Biochemist: The target is a winged helix-turn-helix transcriptional regulator from Bacillota, a family of DNA-binding proteins. What chemical problem does this site pose?

Structural biologist: It is greasy and charged at once. F12, L15, L21, L79, L86 and L89 of the target offer hydrophobic surface, while K13, K22, E25 and E87 sit close by. A binder has to cover the first group without stranding charge against the second.

Biochemist: Here are the two sequences we start from.
Target: MEHVFIENAKLFKALGDPKRLKIIELLSKGEMCACKILEAFEMSQSTLSHHLKILSDCGLIKGRNEGKWIHYSLNKDNLEKIQQLLEGLNK
Starting binder: MDEIDRRAERLARMIRERSRDPEIVEIAETAIEYLREGGAESPAVRRLLLSLLGALAKVVPLEEAANS

A model of the two together, with the target as the first chain:
Amino acid sequence: MEHVFIENAKLFKALGDPKRLKIIELLSKGEMCACKILEAFEMSQSTLSHHLKILSDCGLIKGRNEGKWIHYSLNKDNLEKIQQLLEGLNK
Amino acid sequence: MDEIDRRAERLARMIRERSRDPEIVEIAETAIEYLREGGAESPAVRRLLLSLLGALAKVVPLEEAANS
């Protein structure tokens, strides 16, 4: 159990960026398309796509295709599992 | 002072003082700074960041931090 969070470096790195934390906070208020998320930052679309991929790869967010746009939301089921995993490691 | 904020501050200080991994320290500093600046308005995000700090504290070398 204790070595699990060494093996979860992706998750720790994903949460160690203030832009990604802001993305998570924005999505806590509801689903958003990538274009709307981009409006909250001064970054390129390719840079935002990189951040979204990092968050998606570790299971914090999920994408839904609607027409030509991807809409992102928090993966609430995984978020609870991730929080329980992290809290279990604290105990 | 909020209990979450107190726990986060203790964990961040312990990580800063005991970790020799600059990446671990940078991740912890990012989390505590985001909490201090009021960026985490969502209770779920606040709990996630506290849990992250706790997990990072468990990764820190244990010679002096065991069971803290």
């Amino acid at each position: 159990m204790e070595h699990v969070f060494i093996e979860n470096a992706k998750l720790f790195k994903a949460l160690g960026d203030p832009k990604r934390l802001k993305i998570i906070e924005l999505l806590s208020k509801g689903e958003m398309c990538a274009c709307k998320i981009l409006e909250a930052f001064e970054m390129s679309q390719s840079t935002l796509s990189h951040h979204l991929k990092i968050l998606s790869d570790c299971g914090l967010i999920k994408g839904r295709n609607e027409g030509k746009w991807i809409h992102y939301s928090l993966n609430k089921d995984n978020l609870e599992k991730i929080q329980q995993l992290l809290e279990g490691l604290n105990k | 002072m909020d209990e979450i904020d107190r726990r986060a501050e203790r964990l961040a200080r312990m990580i800063r003082e005991r970790s020799r991994d600059p990446e671990i320290v940078e991740i912890a500093e990012t989390a505590i700074e985001y909490l201090r600046e009021g960026g985490a308005e969502s209770p779920a995000v606040r709990r996630l960041l506290l849990s992250l700090l706790g997990a990072l504290a468990k990764v820190v070398p244990l010679e002096e931090a065991a069971n803290s």
The starting binder, a 68-residue minibinder, is our first parent, and the parent changes only when a round improves on it. How are the edits judged?

Structural biologist: Structures and effects alike are computed from modelled interfaces, not measured. Whether any of these designs really binds is unknown.

Biochemist: A colleague thinks that V45Y with K58R, both on binder helix 3, binds more poorly than the parent. Is that so?

Structural biologist: Your colleague is right, by prediction: binding is far worse, and the parent stays. V45 only grazes the target's I24 and E25, while K58 lies against L89 and N90. The model can't place the edited pair reliably, so no new contacts can be read. Tyrosine's bulk at 45 may be hard to fit, but the pair doesn't say which edit hurts.

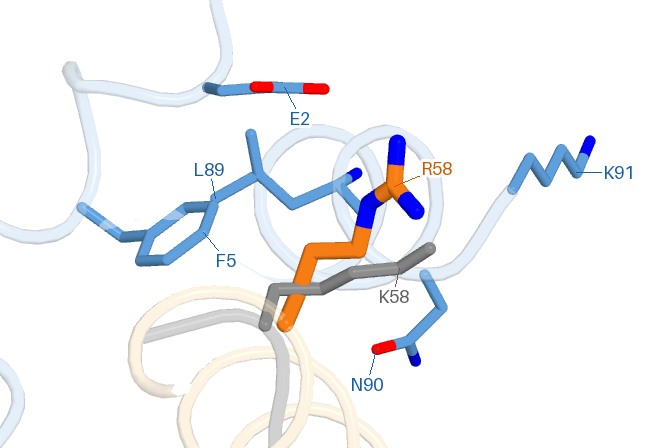
K58R laid onto the earlier design's pose, near the target's L89, N90 and K91, with the old side chain gray, the new one orange and the target blue. Throughout, dashed lines are the polar contacts of just the one model drawn; only those that persist from model to model count as bonds in the text.

Biochemist: Next come Y34N on helix 2, A40S in the loop and L52D on helix 3. A help, a hindrance, or neither?

Structural biologist: A hindrance, and a large one in the predictions; the parent is kept. Y34 hydrogen-bonds to the backbone of L21 and covers L21 and K22, A40 sits at the edge of E25, and L52 lies on F12 and L15. None of this can be traced in the variant, whose pose is unreliable. A likely contributor is L52D, which sets a negative charge against two greasy residues.

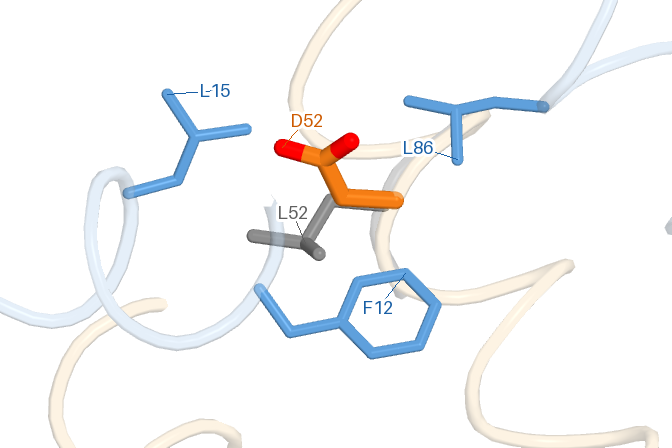
L52D laid onto the earlier design's pose, with the target's F12, L15 and L86.

Biochemist: Claim: with K58N alone, the variant and the parent bind about equally. True or false?

Structural biologist: True, about equally, as modelled, so the parent is unchanged. K58 rests on L89 and N90. N58 still does, and its side chain adds hydrogen bonds to N90 and to the backbone of L89. Those may simply make up for the shorter side chain.

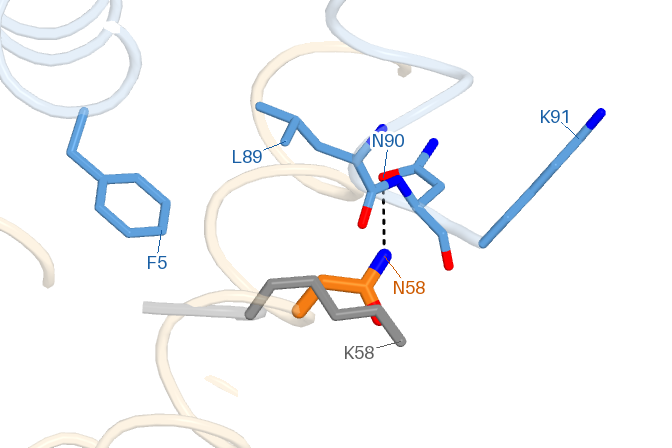
K58N, with the target's L89, N90 and K91.

Biochemist: If I27T on helix 2 were made together with A55P and V59E on helix 3, would binding suffer?

Structural biologist: Yes, it is predicted to suffer badly, and the parent stands. I27 fills in against F12 and G16, A55 touches F12 and L89 and has a backbone hydrogen bond to N90, and V59 is just within reach of F5. The variant has no dependable pose. Proline inside a helix is a plausible cause, since it tends to break helices, but the three edits can't be separated.

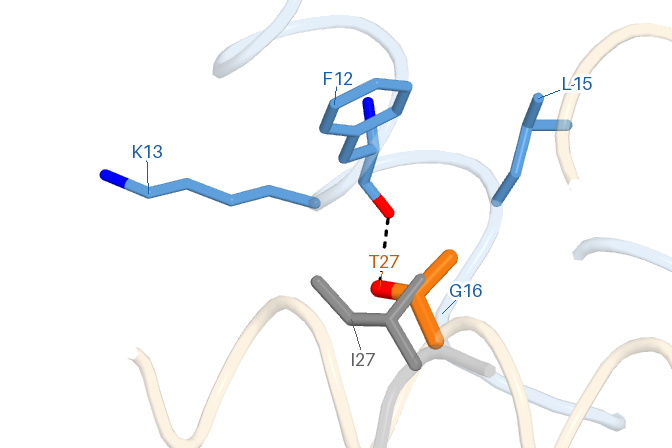
I27T, with the target's F12, K13, L15 and G16.

Biochemist: Characterise T30V on helix 2 with S51T and K58L on helix 3.

Structural biologist: Neutral: computed binding is about the same, and the parent carries on. V30 keeps T30's contacts with G16, D17 and P18. T51 still touches L86, and adds contact with E87 and a hydrogen bond to Q83. L58 keeps L89 but gives up N90, and A44's backbone hydrogen bond to Q83 disappears. Gains and losses seem to cancel.

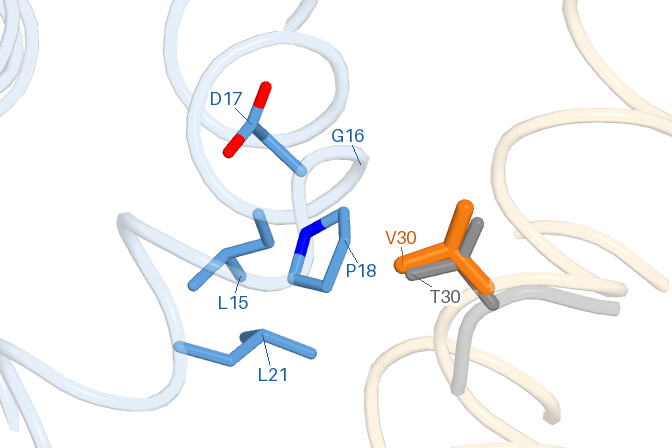
T30V, with the target's G16, D17, P18 and L21.

Biochemist: Now two on helix 2, E23I and I27K. Would this variant bind more poorly than the parent?

Structural biologist: Yes, far more poorly, according to the model, so neither edit is kept. E23 pairs its negative charge with K13, and I27 lies on F12 and G16. The variant's placement can't be trusted. The swap removes a charge partner for K13 and brings a lysine towards that same lysine, which probably hurts, though the two edits aren't separated.

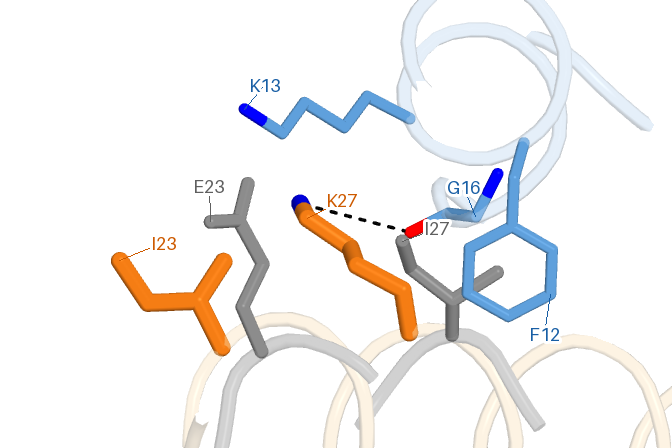
E23I and I27K, with the target's F12, K13 and G16.

Biochemist: Your verdict on E23Q with T30Q, both on helix 2: help, hindrance or neither?

Structural biologist: A hindrance; expected binding falls a long way, and the parent holds. Q23 has no charge to pair with K13 and only brushes it, while Q30 keeps G16 and P18 but loses D17. V45 gains contact with I24 and E25, which evidently isn't enough. The lost salt bridge is a reasonable suspect, but T30Q may share the blame.

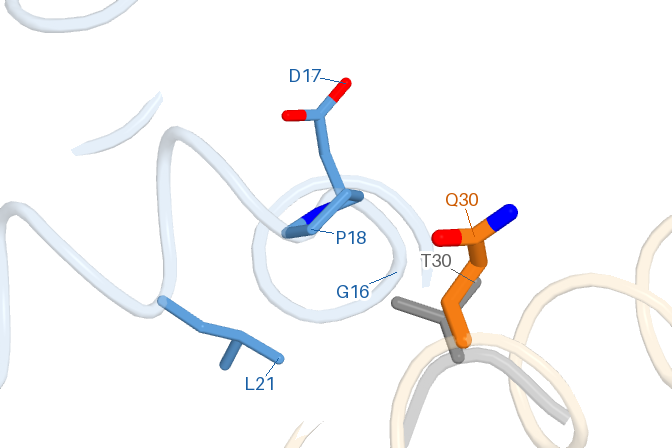
T30Q, with the target's G16, D17, P18 and L21.

Biochemist: Claim: L50I, on helix 3, leaves binding about equal to the parent's. True or false?

Structural biologist: True in the predictions, about equal, and the parent remains. Residue 50 has no steady contact with the target as leucine or isoleucine. Elsewhere, V45 gains I24, R47 gains Q83 and S51 gains a hydrogen bond to Q83, while A44 loses its backbone one. Swapping one greasy side chain for another of the same size, away from the target, would be expected to matter little.

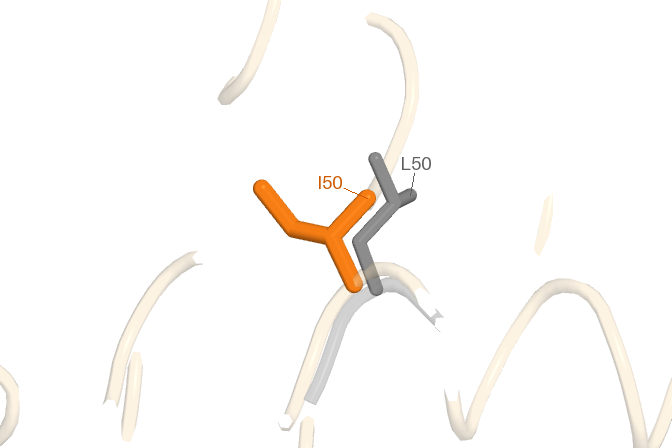
L50I, with no target residue close enough to be drawn.

Biochemist: If V45R were made alone, would binding suffer?

Structural biologist: Yes, severely, as computed, and V45 stays in the parent. It sits at the margin of I24 and E25, and R45 has no trustworthy position there. Opposite charge to E25 might have looked attractive, but the contacts don't show why it fails. Arginine's size is one possibility, since bulky tyrosine also did badly here, in company with K58R.

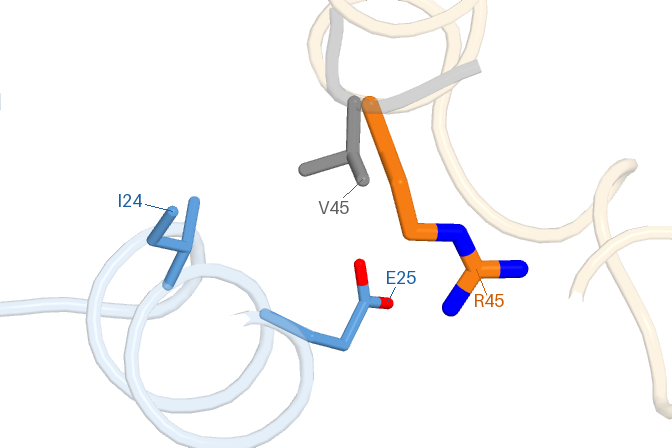
V45R laid onto the earlier design's pose, with the target's I24 and E25.

Biochemist: Characterise L49M with A55I, both on helix 3.

Structural biologist: Unfavourable: predicted binding is far worse, and the parent is retained. L49 covers L21, and A55 sits on F12 and L89 with its backbone bonded to N90. The variant gives no pose firm enough to read. Isoleucine is much larger than alanine and may crowd position 55, though L49M can't be cleared.

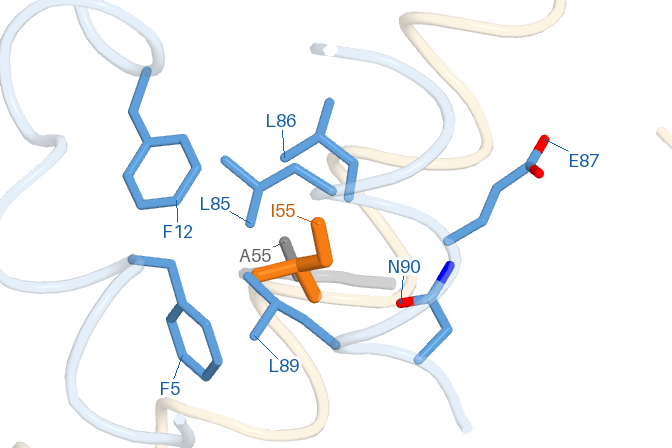
A55I laid onto the earlier design's pose, with the target's F12, L86, L89 and N90.

Biochemist: My colleague expects L52Y with L56F, on helix 3, to bind more poorly than the parent. Do you agree?

Structural biologist: Yes, much more poorly, in the model's estimate, so both leucines stay. L52 lies on F12 and L15, and L56 on F12. The aromatic pair has no reliable placement. Both new side chains are bulkier than leucine and may not fit, but the edits were made together.

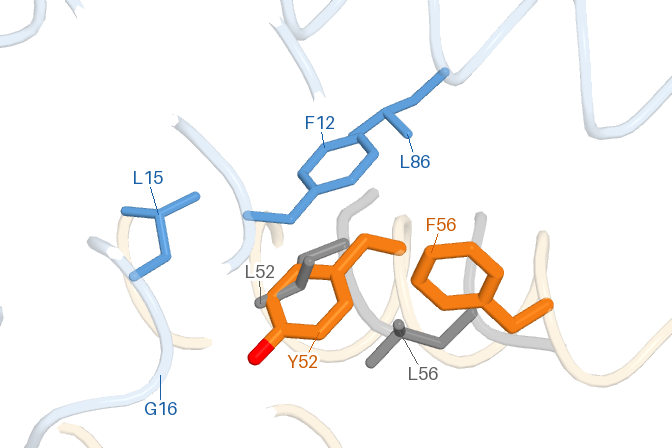
L52Y and L56F, with the target's F12, L15, G16 and L86.

Biochemist: And L56V by itself: a help, a hindrance, or neither?

Structural biologist: A hindrance, and again a large predicted one; L56 remains. It is the binder's contact with F12 at this point, and the valine variant has no credible pose. Valine is smaller than leucine and may fill the space against F12 less well.

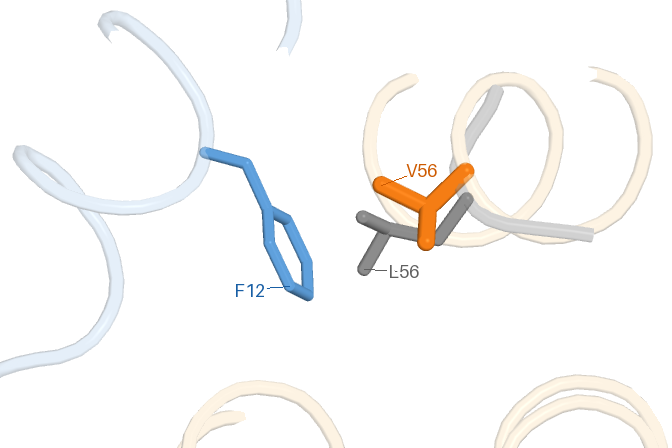
L56V, with the target's F12.

Biochemist: Claim: A44L, at the start of helix 3, binds about as well as the parent. True or false?

Structural biologist: False; it is predicted to bind better, and A44L joins the parent. A44 offers only a backbone hydrogen bond to Q83. L44 gives that up and reaches the edge of L74 and L79, while S51 picks up a hydrogen bond to Q83. L48 loses its packing on L79, and A55 its backbone bond to N90. More greasy surface near L74 and L79 may be what pays, though the contact changes are mixed.

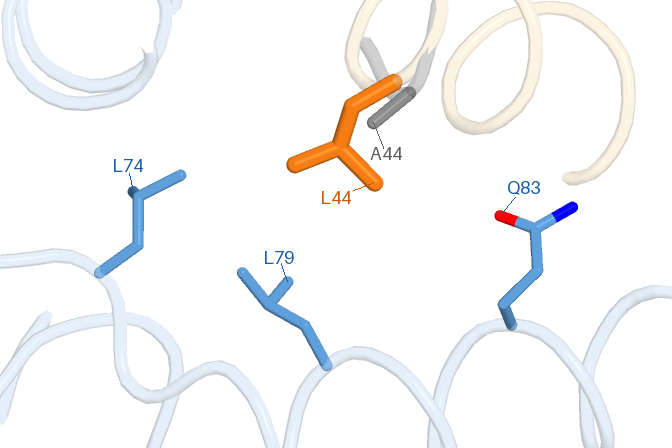
A44L, with the target's L74, L79 and Q83.

Biochemist: On that new parent, if Y34F on helix 2 and G39Q in the loop were made, would binding suffer?

Structural biologist: No, modelled binding improves, and both edits are carried forward. In this parent Y34 covers L21 and K22 but no longer shows its hydrogen bond to L21, and F34 covers the same two residues. Residue 39 only skims E25 before and after. Phenylalanine keeps the aromatic ring without a polar group to satisfy, which may help, but G39Q could equally be responsible.

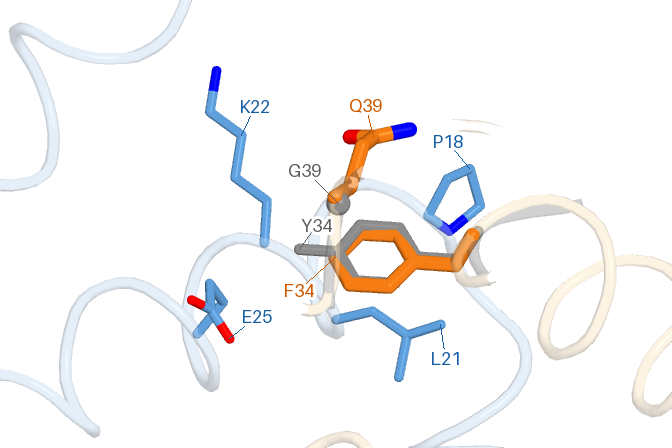
Y34F and G39Q, with the target's P18, L21, K22 and E25.

Biochemist: Characterise L48Y, A55G and L56D, all on helix 3.

Structural biologist: Unfavourable: computed binding drops steeply, and the parent doesn't change. L48 sits lightly among L15, L79, I82, Q83 and L86, A55 touches F12, L86 and L89, and L56 covers F12. The variant has no settled pose. Aspartate's charge against F12 is a likely problem, but one of three edits.

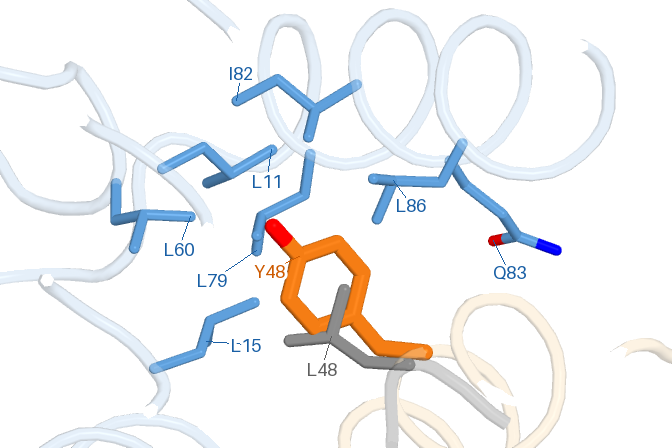
L48Y, with the target's L15, L79, I82, Q83 and L86.

Biochemist: Does L48R alone bind more poorly than the parent?

Structural biologist: Yes, far more poorly, by prediction, so L48 is kept. The arginine has no dependable place among those same five residues. A charged side chain in a mostly greasy neighbourhood is the probable reason.

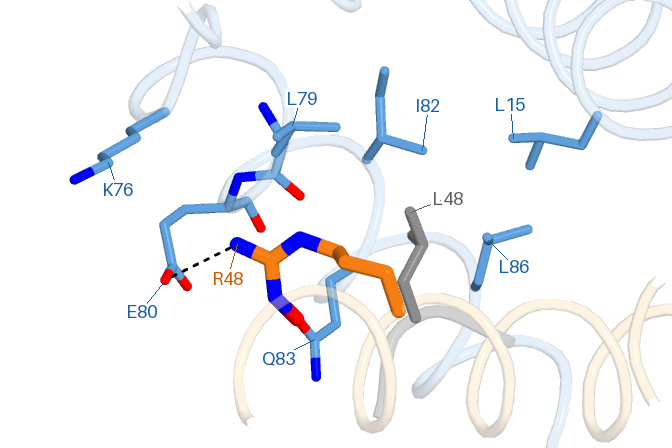
L48R, with the target's L15, L79, I82, Q83 and L86.

Biochemist: Then D21N and E41K, both in loops, with P61A on helix 3: help, hindrance or neither?

Structural biologist: A help; expected binding is better, and all three edits enter the parent. E41 has a backbone hydrogen bond to E25 and a salt bridge with the target's K29, but its negative charge sits close to E25's. K41 keeps the backbone bond and loses the salt bridge. N21 now grazes F5, and residue 61 has no steady contact either way. Elsewhere E23 shifts its packing from K13 to F5, V59 reaches V4 and L62 reaches M1. Relieving the repulsion at E25 may contribute, but the three edits share the credit.

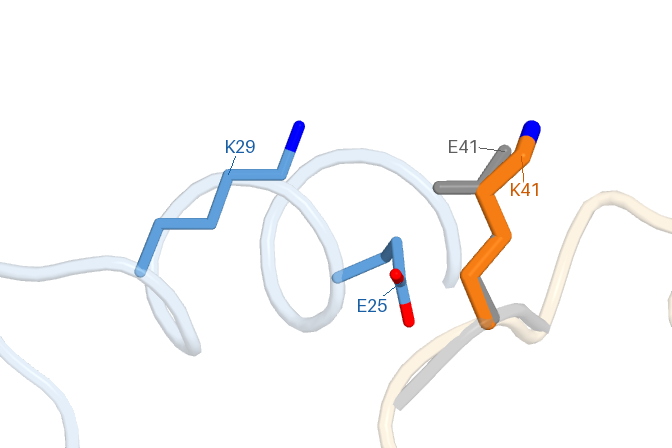
E41K, with the target's E25 and K29.

Biochemist: Claim: L53N, on helix 3, binds about as well as this parent. True or false?

Structural biologist: False; the variant is predicted to bind worse, and L53 stays. Neither side chain steadily touches the target, so the contacts don't explain it. A polar residue may disturb the binder's own packing.

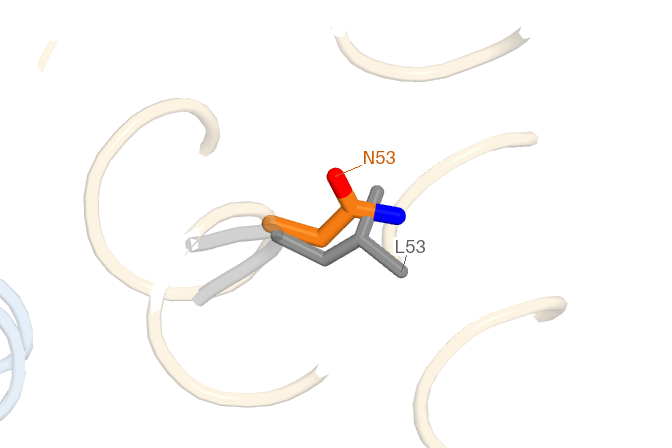
L53N, with no target residue close enough to be drawn.

Biochemist: So which design is best overall?

Structural biologist: The parent as it now stands, with A44L, Y34F, G39Q, D21N, E41K and P61A. Its predicted binding is far better than the starting binder's.
Best design: MDEIDRRAERLARMIRERSRNPEIVEIAETAIEFLREGQAKSPLVRRLLLSLLGALAKVVALEEAANS

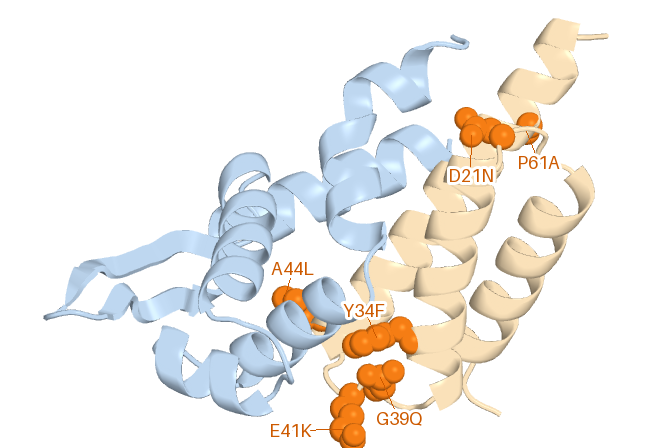
The whole final complex, target pale blue and binder pale orange, with the side chains that differ from the start as orange spheres.

Biochemist: What, then, does this target want from a binder?

Structural biologist: The predictions favor a greasy face on helix 3. L48, L52 and L56 meet F12, L15 and, through L56, F5. Keep leucine there: L48R and L56V each fail alone, and every other swap tried at these positions fails in company. A55 should probably stay small but not become glycine or proline, although its edits never came alone. L49, against L21, is also best left as it is.

On helix 2, I27 serves F5, F12 and G16 and should probably stay greasy, while E23 should keep its negative charge for K13; both lessons come from combined edits. T30 accepts valine, but glutamine is doubtful. An aromatic residue at 34 suits L21 and K22.

Leucine at 44 is the one gain that a single edit isolates. Near E25, lysine at 41 looks favorable, with its share of the credit unsettled, but positive charge isn't welcome everywhere: V45R fails, so keep valine there. K58 is forgiving, since asparagine does as well, and it is a poor place to look for gains. Finally, avoid polar swaps at L53, even though it doesn't touch the target.